Student: The target is a bacterial HEAT repeat domain-containing protein, possibly just one domain of it, and the binder is a nanobody.

Target sequence: MSNKFLIQALQEHNLPVWDKLHIVLDLAEKKDNEIYPIILDFIEQPEFKRCKGTLIYALENYPPEPLFEKAIDWLIHGEFEVAHGAFNIINKISKLSGDQVDNAYEIIKTFSTNHQNERWRTELLNDVLDMFE

Starting nanobody, numbered sequentially rather than by an antibody scheme: EVQLVESGGGLVQPGGSLRLSCAASGYTLGTAFVGWYRQAPGKGREFVAAINWYGRTFYADSVKGRFTISRDNSKNTVYLQMNSLRAEDTAVYYCAAKEFDDDPYDYWGQGTQVTVSS

A model of the two together, with the target as the first chain:
């Protein structure tokens, strides 16, 4: 079945979420350019609020730099799989500006100071801070 | 009625191995997010390992390289292979399952004791 038919199927209201996630993962593994903006849209939709982690995992197939600011937000506020996907995206970035690093560092430190985190999140946050030196 | 049943715990010497099983009835683990947690006396429950519905695995830093989570869908069972066991791994080990990664856990097992003693 062509990628065009699969993308049209994703827009059907009665297609089960699991089937949509399978299509997303398949097309993202192939680095399909048309699925990328659809993944970003799906992450914001209530239908996918329980499975954002799968959608973010699909984004790991694409260039990470445009996702940096979103990934910082996901790292801090996301549940387990979302936060781990965000970490993987951040870990792949090779070029950041000093302003991007300074802003992200401040956001992570402020969050860590104001919240008591489970050990797994503390580990992810510290790993990201270590990347920033 | 849904049940998660852990088995495979026991007494083992440091450096030894155990394989824990989490078998489910009334619930399909093959499409679930399944996690292992442990609780030592006087401590809070802590994350050990997890496997998601498409087979991606996650580990606590303290067990990376020593523990391996896996799933056998034909047996509706998730395993935790524990190698190079240390005294600090002594705990009751619980499996837990949820439908989606952003859900709270729907079900918890009753736990299996792992004791690492010289």
């Amino acid at each position: 079945m062509s990628n065009k038919f699969l993308i049209q199927a994703l827009q059907e209201h009665n297609l089960p979420v699991w089937d949509k996630l399978h299509i997303v993962l398949d097309l993202a593994e192939k680095k399909d350019n048309e699925i990328y903006p659809i993944i970003l849209d799906f992450i914001e939709q209530p239908e996918f609020k329980r499975c954002k982690g799968t959608l973010i995992y699909a984004l790991e197939n694409y260039p990470p730099e445009p996702l940096f600011e979103k990934a910082i937000d996901w790292l801090i506020h996301g549940e387990f799989e979302v936060a781990h996907g965000a970490f993987n995206i951040i870990n792949k970035i090779s070029k950041l500006s000093g302003d991007q690093v300074d802003n992200a560092y401040e956001i992570i430190k402020t969050f860590s100071t104001n919240h008591q985190n489970e050990r797994w999140r503390t580990e992810l946050l510290n790993d990201v801070l270590d990347m920033f030196e | 009625e849904v049940q998660l049943v852990e088995s495979g715990g026991g007494l083992v010497q440091p450096g030894g191995s155990l394989r824990l099983s989490c078998a489910a009835s009334g619930y399909t683990l093959g499409t679930a997010f399944v996690g292992w947690y442990r609780q030592a006396p006087g401590k809070g429950r802590e994350f050990v390992a997890a496997i998601n519905w498409y087979g991606r695995t996650f580990y606590a830093d303290s067990v990376k390289g020593r523990f391996t989570i896996s799933r056998d869908n034909s047996k509706n069972t998730v395993y935790l292979q524990m190698n190079s066991l240390r005294a600090e791994d002594t705990a009751v080990y619980y499996c837990a399952a949820k439908e989606f990664d952003d859900d709270p856990y729907d079900y918890w097992g009753q736990g299996t004791q792992v004791t690492v003693s010289s």

What is the site like?

Tutor: It is mostly helical, with a hydrophobic patch around Trp18, Leu25 and Tyr57, a loop bearing Arg50, and a stretch containing Phe80 and Glu81. Every structure and binding effect here is a computer prediction, not a measurement. Each trial modifies the best design so far, called the template.

Student: The first replacement is Y54F. The binder's Tyr54, in CDR2, lies against target Leu25, Thr54 and Tyr57.

Tutor: Predicted binding is improved, and Y54F enters the template. The ring still meets target Leu25 and Tyr57, so this nonpolar surface probably has little use for the hydroxyl.

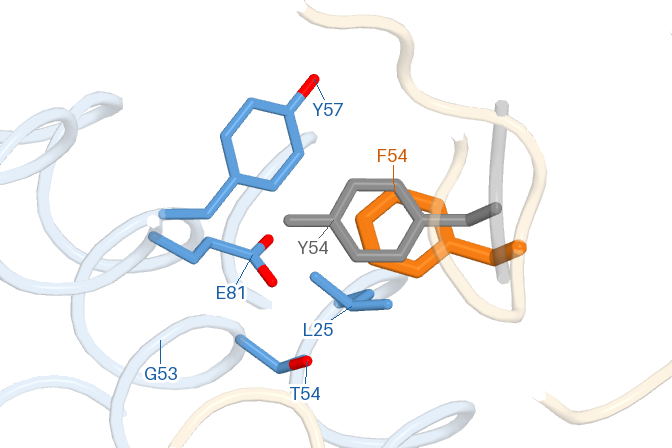
Y54F near target Leu25, Thr54 and Tyr57, with the old side chain gray, the new one orange and target residues blue. Each close-up shows one of several predicted models, with close polar atoms joined by dashes; the text goes by what most predictions agree on, which may be fewer bonds.

Student: What about T31F+D101N? Thr31 in CDR1 grazes target Trp18. Asp101 in CDR3 hydrogen-bonds to target Arg50, Gly53 and Thr54, close to the like-charged Glu81.

Tutor: The modelled interaction gets weaker. Phe31 still only grazes target Trp18, and Asn101 touches Glu81 but loses the hydrogen bonds. Neither replacement can be blamed separately.

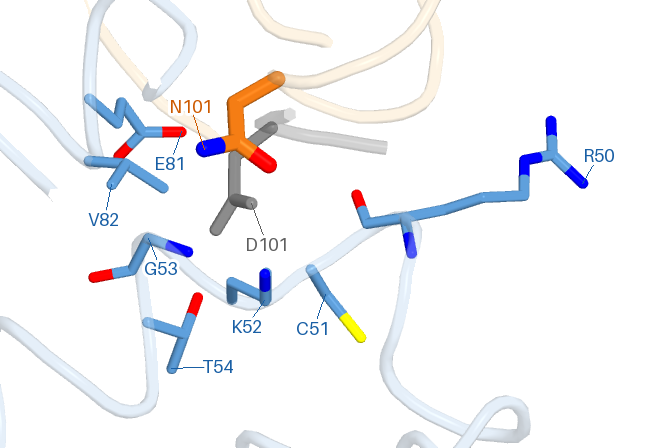
D101N near target Arg50, Gly53, Thr54 and Glu81.

Student: And R56N? Arg56 in CDR2 rests on target Tyr57 and forms a salt bridge with Glu60.

Tutor: Predicted binding is sharply reduced, and no reliable placement emerges for the nanobody. Short, neutral asparagine presumably cannot match arginine's reach or charge.

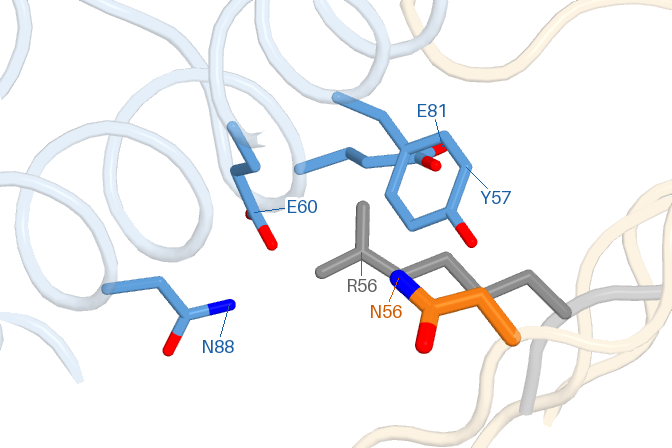
R56N with target Tyr57, Glu60, Glu81 and Asn88.

Student: Next is D101Q+D103T. Asp101 has its hydrogen bonds, and Asp103, also in CDR3, makes a salt bridge with target Arg50.

Tutor: Predicted binding is essentially unchanged, so the template stays. Gln101 keeps the hydrogen bonds without the charge, while Thr103 touches target Arg50 without a salt bridge. Relieved repulsion may offset lost attraction, or both may matter little.

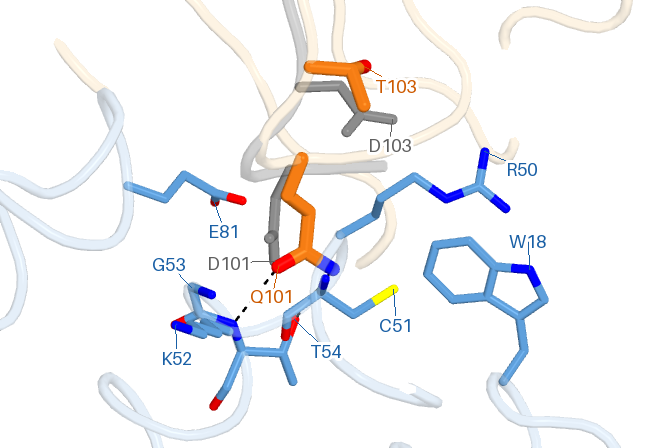
D101Q+D103T near target Arg50, Gly53, Thr54 and Glu81.

Student: What does F33R do? Phe33 in CDR1 contacts target Phe80 and Glu81.

Tutor: It weakens the modelled interaction. Arg33 forms a salt bridge with target Glu81 but leaves Phe80, and the binder's Arg56 loses its bridge to target Glu60. The new charge pair apparently fails to repay those losses.

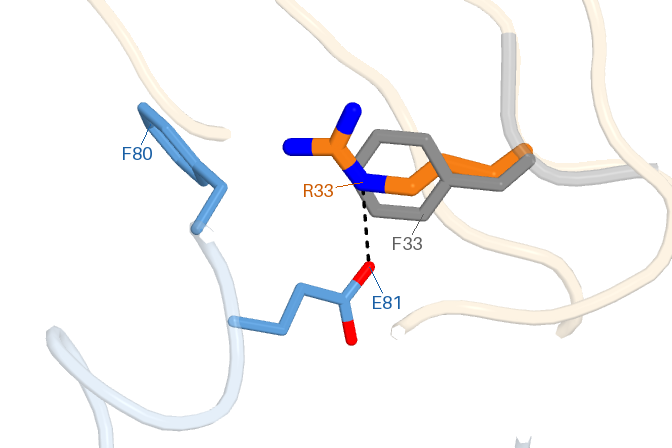
F33R beside target Phe80 and Glu81.

Student: Phe58 in CDR2 also touches target Phe80 and Glu81. How does F58Y fare?

Tutor: Predicted binding stays about the same. Tyr58 reaches target His84 and hydrogen-bonds to Glu81, perhaps only replacing bonds to water. It is not kept.

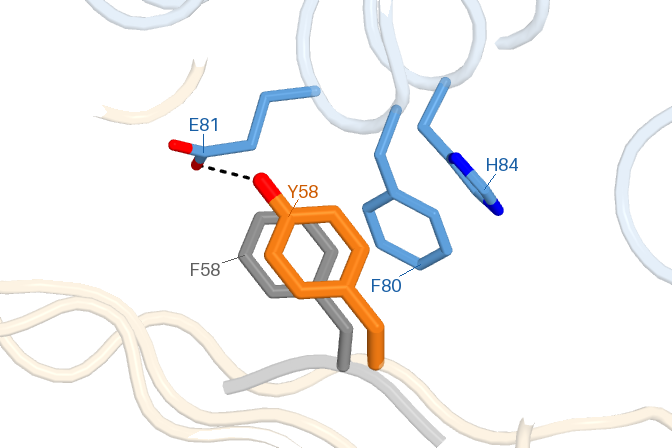
F58Y with target Phe80, Glu81 and His84.

Student: Then E99L, in CDR3, where Glu99 only skims target Trp18 and Arg50?

Tutor: The modelled interaction hardly changes. Leu99 settles against target Trp18, but this position seems peripheral, and the template keeps Glu99.

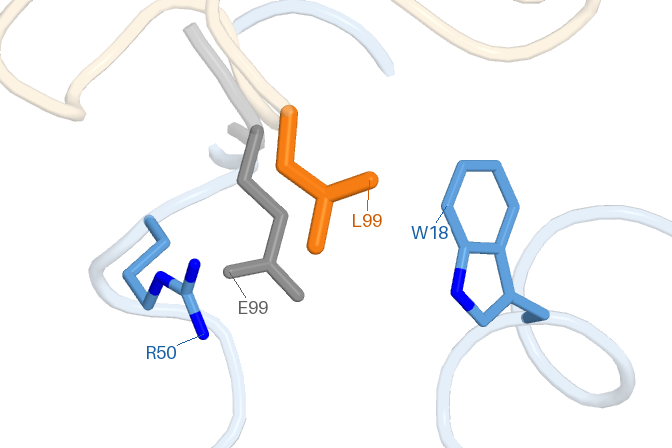
E99L near target Trp18 and Arg50.

Student: What about D101A, trimming the aspartate that hydrogen-bonds to target Arg50, Gly53 and Thr54?

Tutor: Predicted binding is about unchanged, and Asp101 stays. Ala101 touches only target Glu81. Shedding a negative charge beside that glutamate may compensate for the missing hydrogen bonds, so their loss alone need not explain the T31F+D101N result.

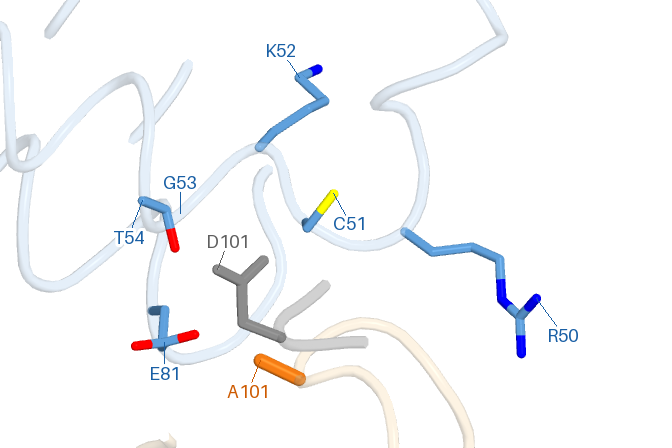
D101A near target Arg50, Gly53, Thr54 and Glu81.

Student: Now F100Y. Phe100 in CDR3 sits against target Trp18, Arg50 and Cys51.

Tutor: The modelled interaction gets stronger, and F100Y is carried forward. The nanobody shifts, putting Tyr100 against target Lys49 and Arg50. The binder's Thr31 gains a backbone hydrogen bond to that arginine, while its Trp53 trades target His22, Leu25 and Thr54 for Val17 and Arg50. A hydroxyl may suit these polar surroundings, though the shift obscures the cause.

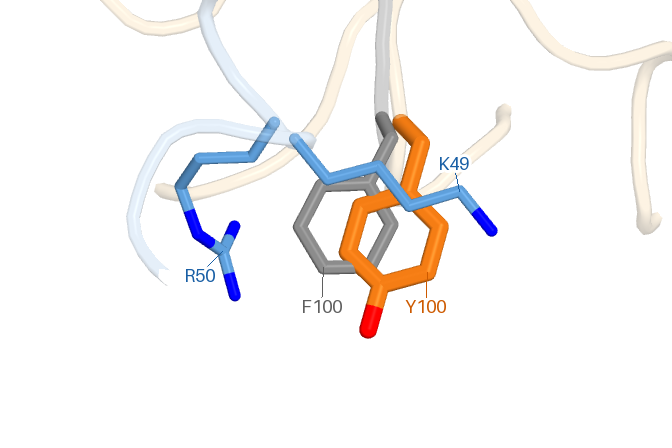
F100Y with target Lys49 and Arg50, the old binder overlaid on the new pose.

Student: And F33K+R56F? Phe33 now touches target Glu81, and Arg56 lies along target Tyr57.

Tutor: Predicted binding is greatly reduced, with no dependable arrangement of the complex. Both a positive charge at binder position 33 and removal of Arg56 were unfavorable earlier, so either could contribute.

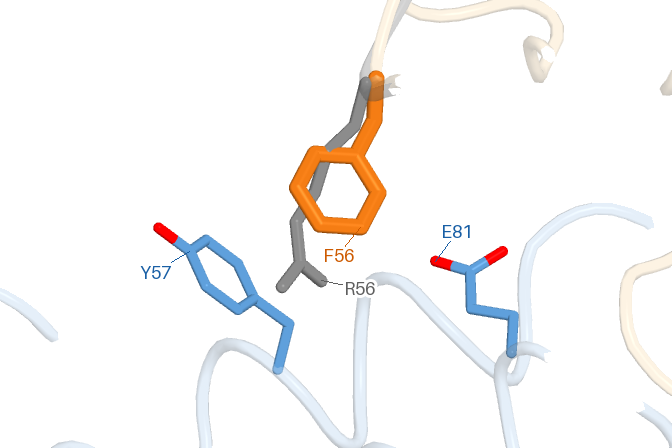
R56F near target Tyr57 and Glu81, the variant overlaid on the earlier design's pose.

Student: Next comes F33H+F58W. Both phenylalanines contact target Glu81, and Phe58 also meets Phe80.

Tutor: This improves predicted binding, and both join the template. His33 touches target Phe80 and hydrogen-bonds to Glu81, while Trp58 spans Phe80, Glu81 and His84. The binder's Trp53 returns to target His22, Leu25 and Thr54. A polar ring beside a broader one plausibly fits this surface, but the credit cannot be divided.

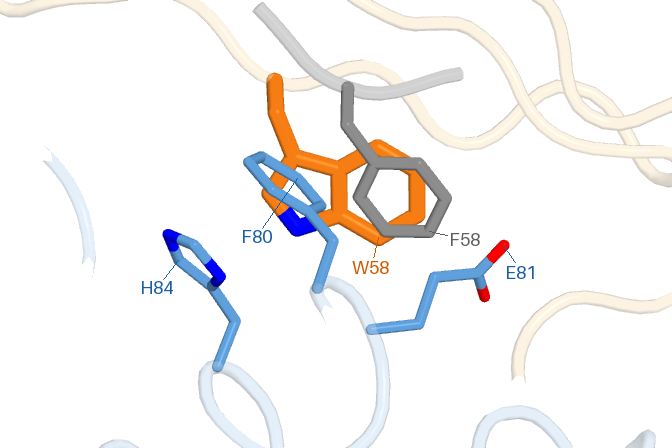
F58W with target Phe80, Glu81 and His84.

Student: What about H33K+N52H? His33 and the CDR2 residue Asn52 both hydrogen-bond to target Glu81.

Tutor: The modelled interaction becomes much weaker. Lys33 makes a salt bridge with target Glu81 but loses Phe80, and His52 merely brushes target Thr54. The glutamate may prefer its neutral partners, though the two effects are inseparable.

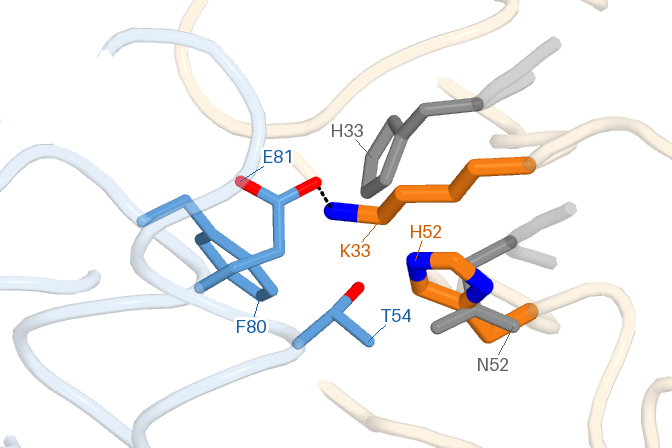
H33K+N52H near target Thr54, Phe80 and Glu81.

Student: And F54H, where the binder's Phe54 covers target Leu25, Thr54 and Tyr57?

Tutor: Predicted binding is reduced. His54 still touches target Leu25 and Tyr57, but the binder's Asp102 loses its links to target Lys52, Glu79 and Val82. As with tyrosine, polarity seems unwelcome on this patch.

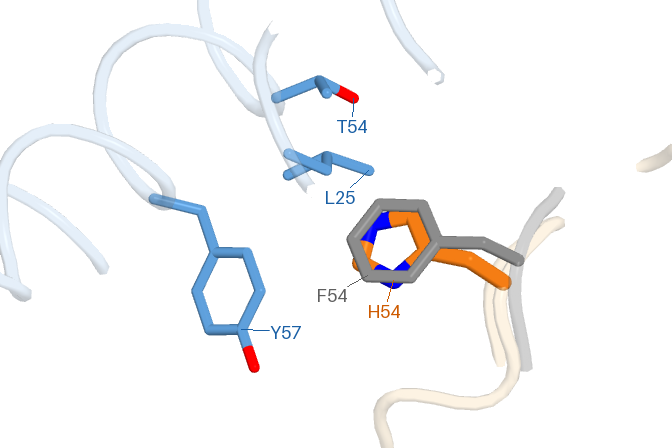
F54H beside target Leu25, Thr54 and Tyr57.

Student: What happens with the reversion Y100F? Tyr100 currently contacts target Trp18 and Arg50.

Tutor: The modelled interaction gets weaker. Phe100 keeps both neighbors and adds target Cys51, so the contacts do not explain the decline. Still, tyrosine is now preferred in two backgrounds.

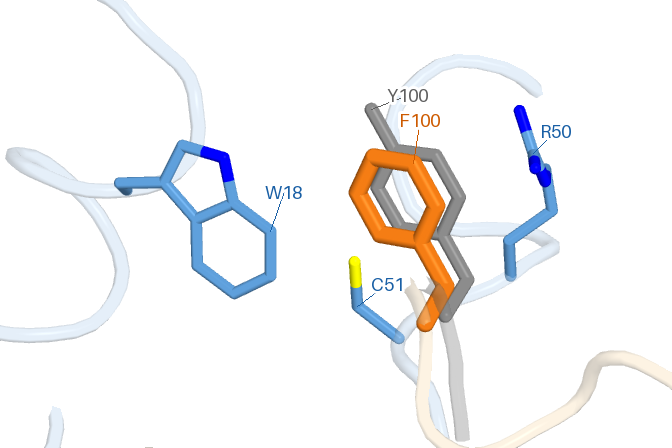
Y100F with target Trp18, Arg50 and Cys51.

Student: Then W58E, replacing the ring that spans target Phe80, Glu81 and His84?

Tutor: Predicted binding is heavily reduced. Glu58 makes only glancing contact with target Phe80 and Asn88, and the binder's Asn52 lets go of target Glu81. Losing the aromatic surface and placing an acid near another acid probably both hurt.

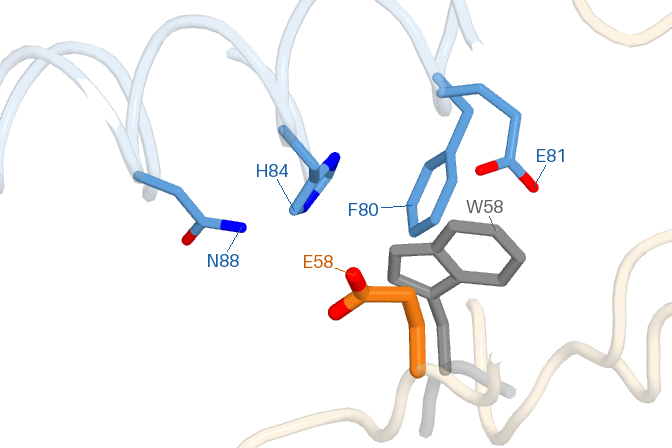
W58E near target Phe80, Glu81, His84 and Asn88.

Student: How about F54G+D102G? Phe54 covers target Leu25, Thr54 and Tyr57. Asp102 in CDR3 has a salt bridge with target Lys52 and hydrogen bonds to the Arg50 and Glu79 backbones.

Tutor: Predicted binding is roughly unchanged, so the template stands. Gly54 makes no lasting contact, while Gly102 holds target Arg50 through its backbone. The binder's Thr31, Asp61 and Tyr100 pick up contacts that may compensate. Neither original side chain looks indispensable, at least when both go together.

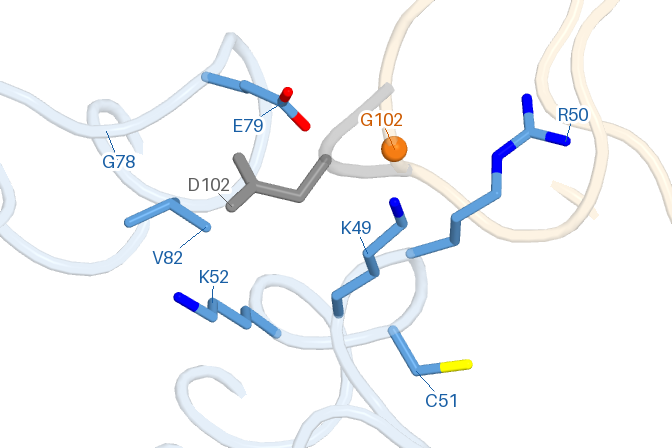
D102G near target Arg50, Lys52, Glu79 and Val82.

Student: And W53H? Trp53 in CDR2 nestles among target Trp18, Leu21, His22 and Leu25, and hydrogen-bonds to Thr54.

Tutor: That makes the modelled interaction weaker. His53 retains only target Trp18, and the binder's Phe54 moves from target Tyr57 toward Trp18 and His22. Histidine is probably too small and polar to fill the space.

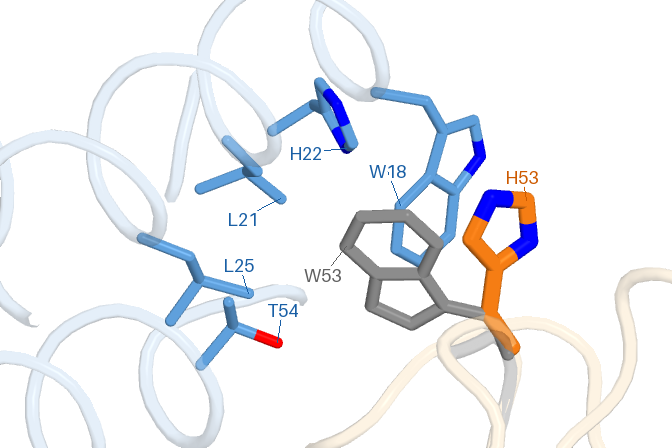
W53H with target Trp18, Leu21, His22, Leu25 and Thr54.

Student: What about D101R? Asp101 hydrogen-bonds to the backbones of target Arg50 and Gly53, and lies against Cys51 and Glu81.

Tutor: Predicted binding is strongly reduced. Arg101 ends up beside the like-charged target Arg50 instead of pairing with Glu81, and the binder's Asp102 loses target Arg50 and Lys52. Since alanine is tolerated, added bulk and positive charge are the likely culprits.

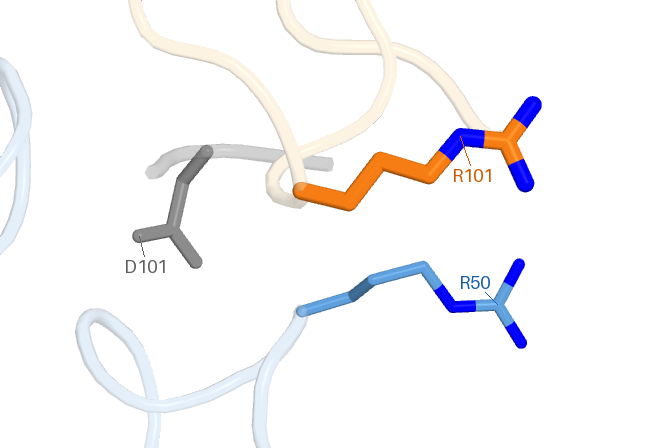
D101R beside target Arg50, the old binder overlaid on the new pose.

Student: Which design comes out best overall?

Tutor: The template carrying F33H+Y54F+F58W+F100Y. Its predicted binding is greatly improved over the start, and its interface is modelled with confidence.

Final sequence: EVQLVESGGGLVQPGGSLRLSCAASGYTLGTAHVGWYRQAPGKGREFVAAINWFGRTWYADSVKGRFTISRDNSKNTVYLQMNSLRAEDTAVYYCAAKEYDDDPYDYWGQGTQVTVSS

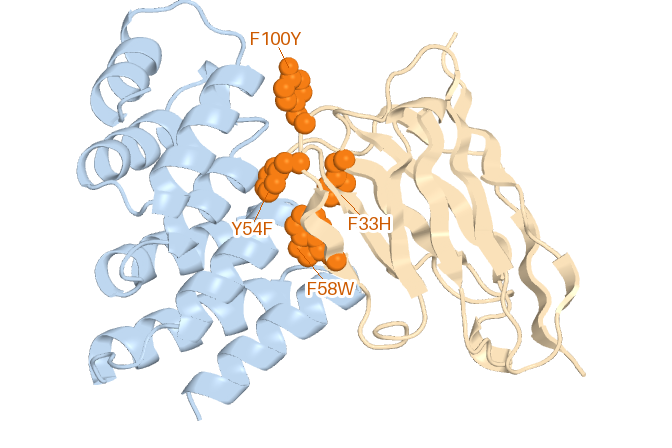
The final complex, with the target pale blue, the binder pale orange and side chains that differ from the start as orange spheres.

Student: So what does this target want from a binder?

Tutor: The predictions favor aromatic cover on two surfaces. On the target's Trp18 to Leu25 patch, they favor a large Trp53 from the binder, with nonpolar Phe54 preferred over tyrosine or histidine. Over target Phe80, Glu81 and His84, they favor an aromatic at binder position 58, best seen as Trp58 together with His33, while His33 and Asn52 offer Glu81 neutral hydrogen bonds.

They also favor keeping the binder's Arg56, which reaches target Tyr57 and Glu60, and placing Tyr100 beside target Arg50. Binder positions 99 and 101 to 103 tolerate some changes, although several were tried only in pairs. The things to avoid are a positive charge at binder position 33, arginine at 101, an acid at 58, a small polar ring at 53 and the loss of Arg56.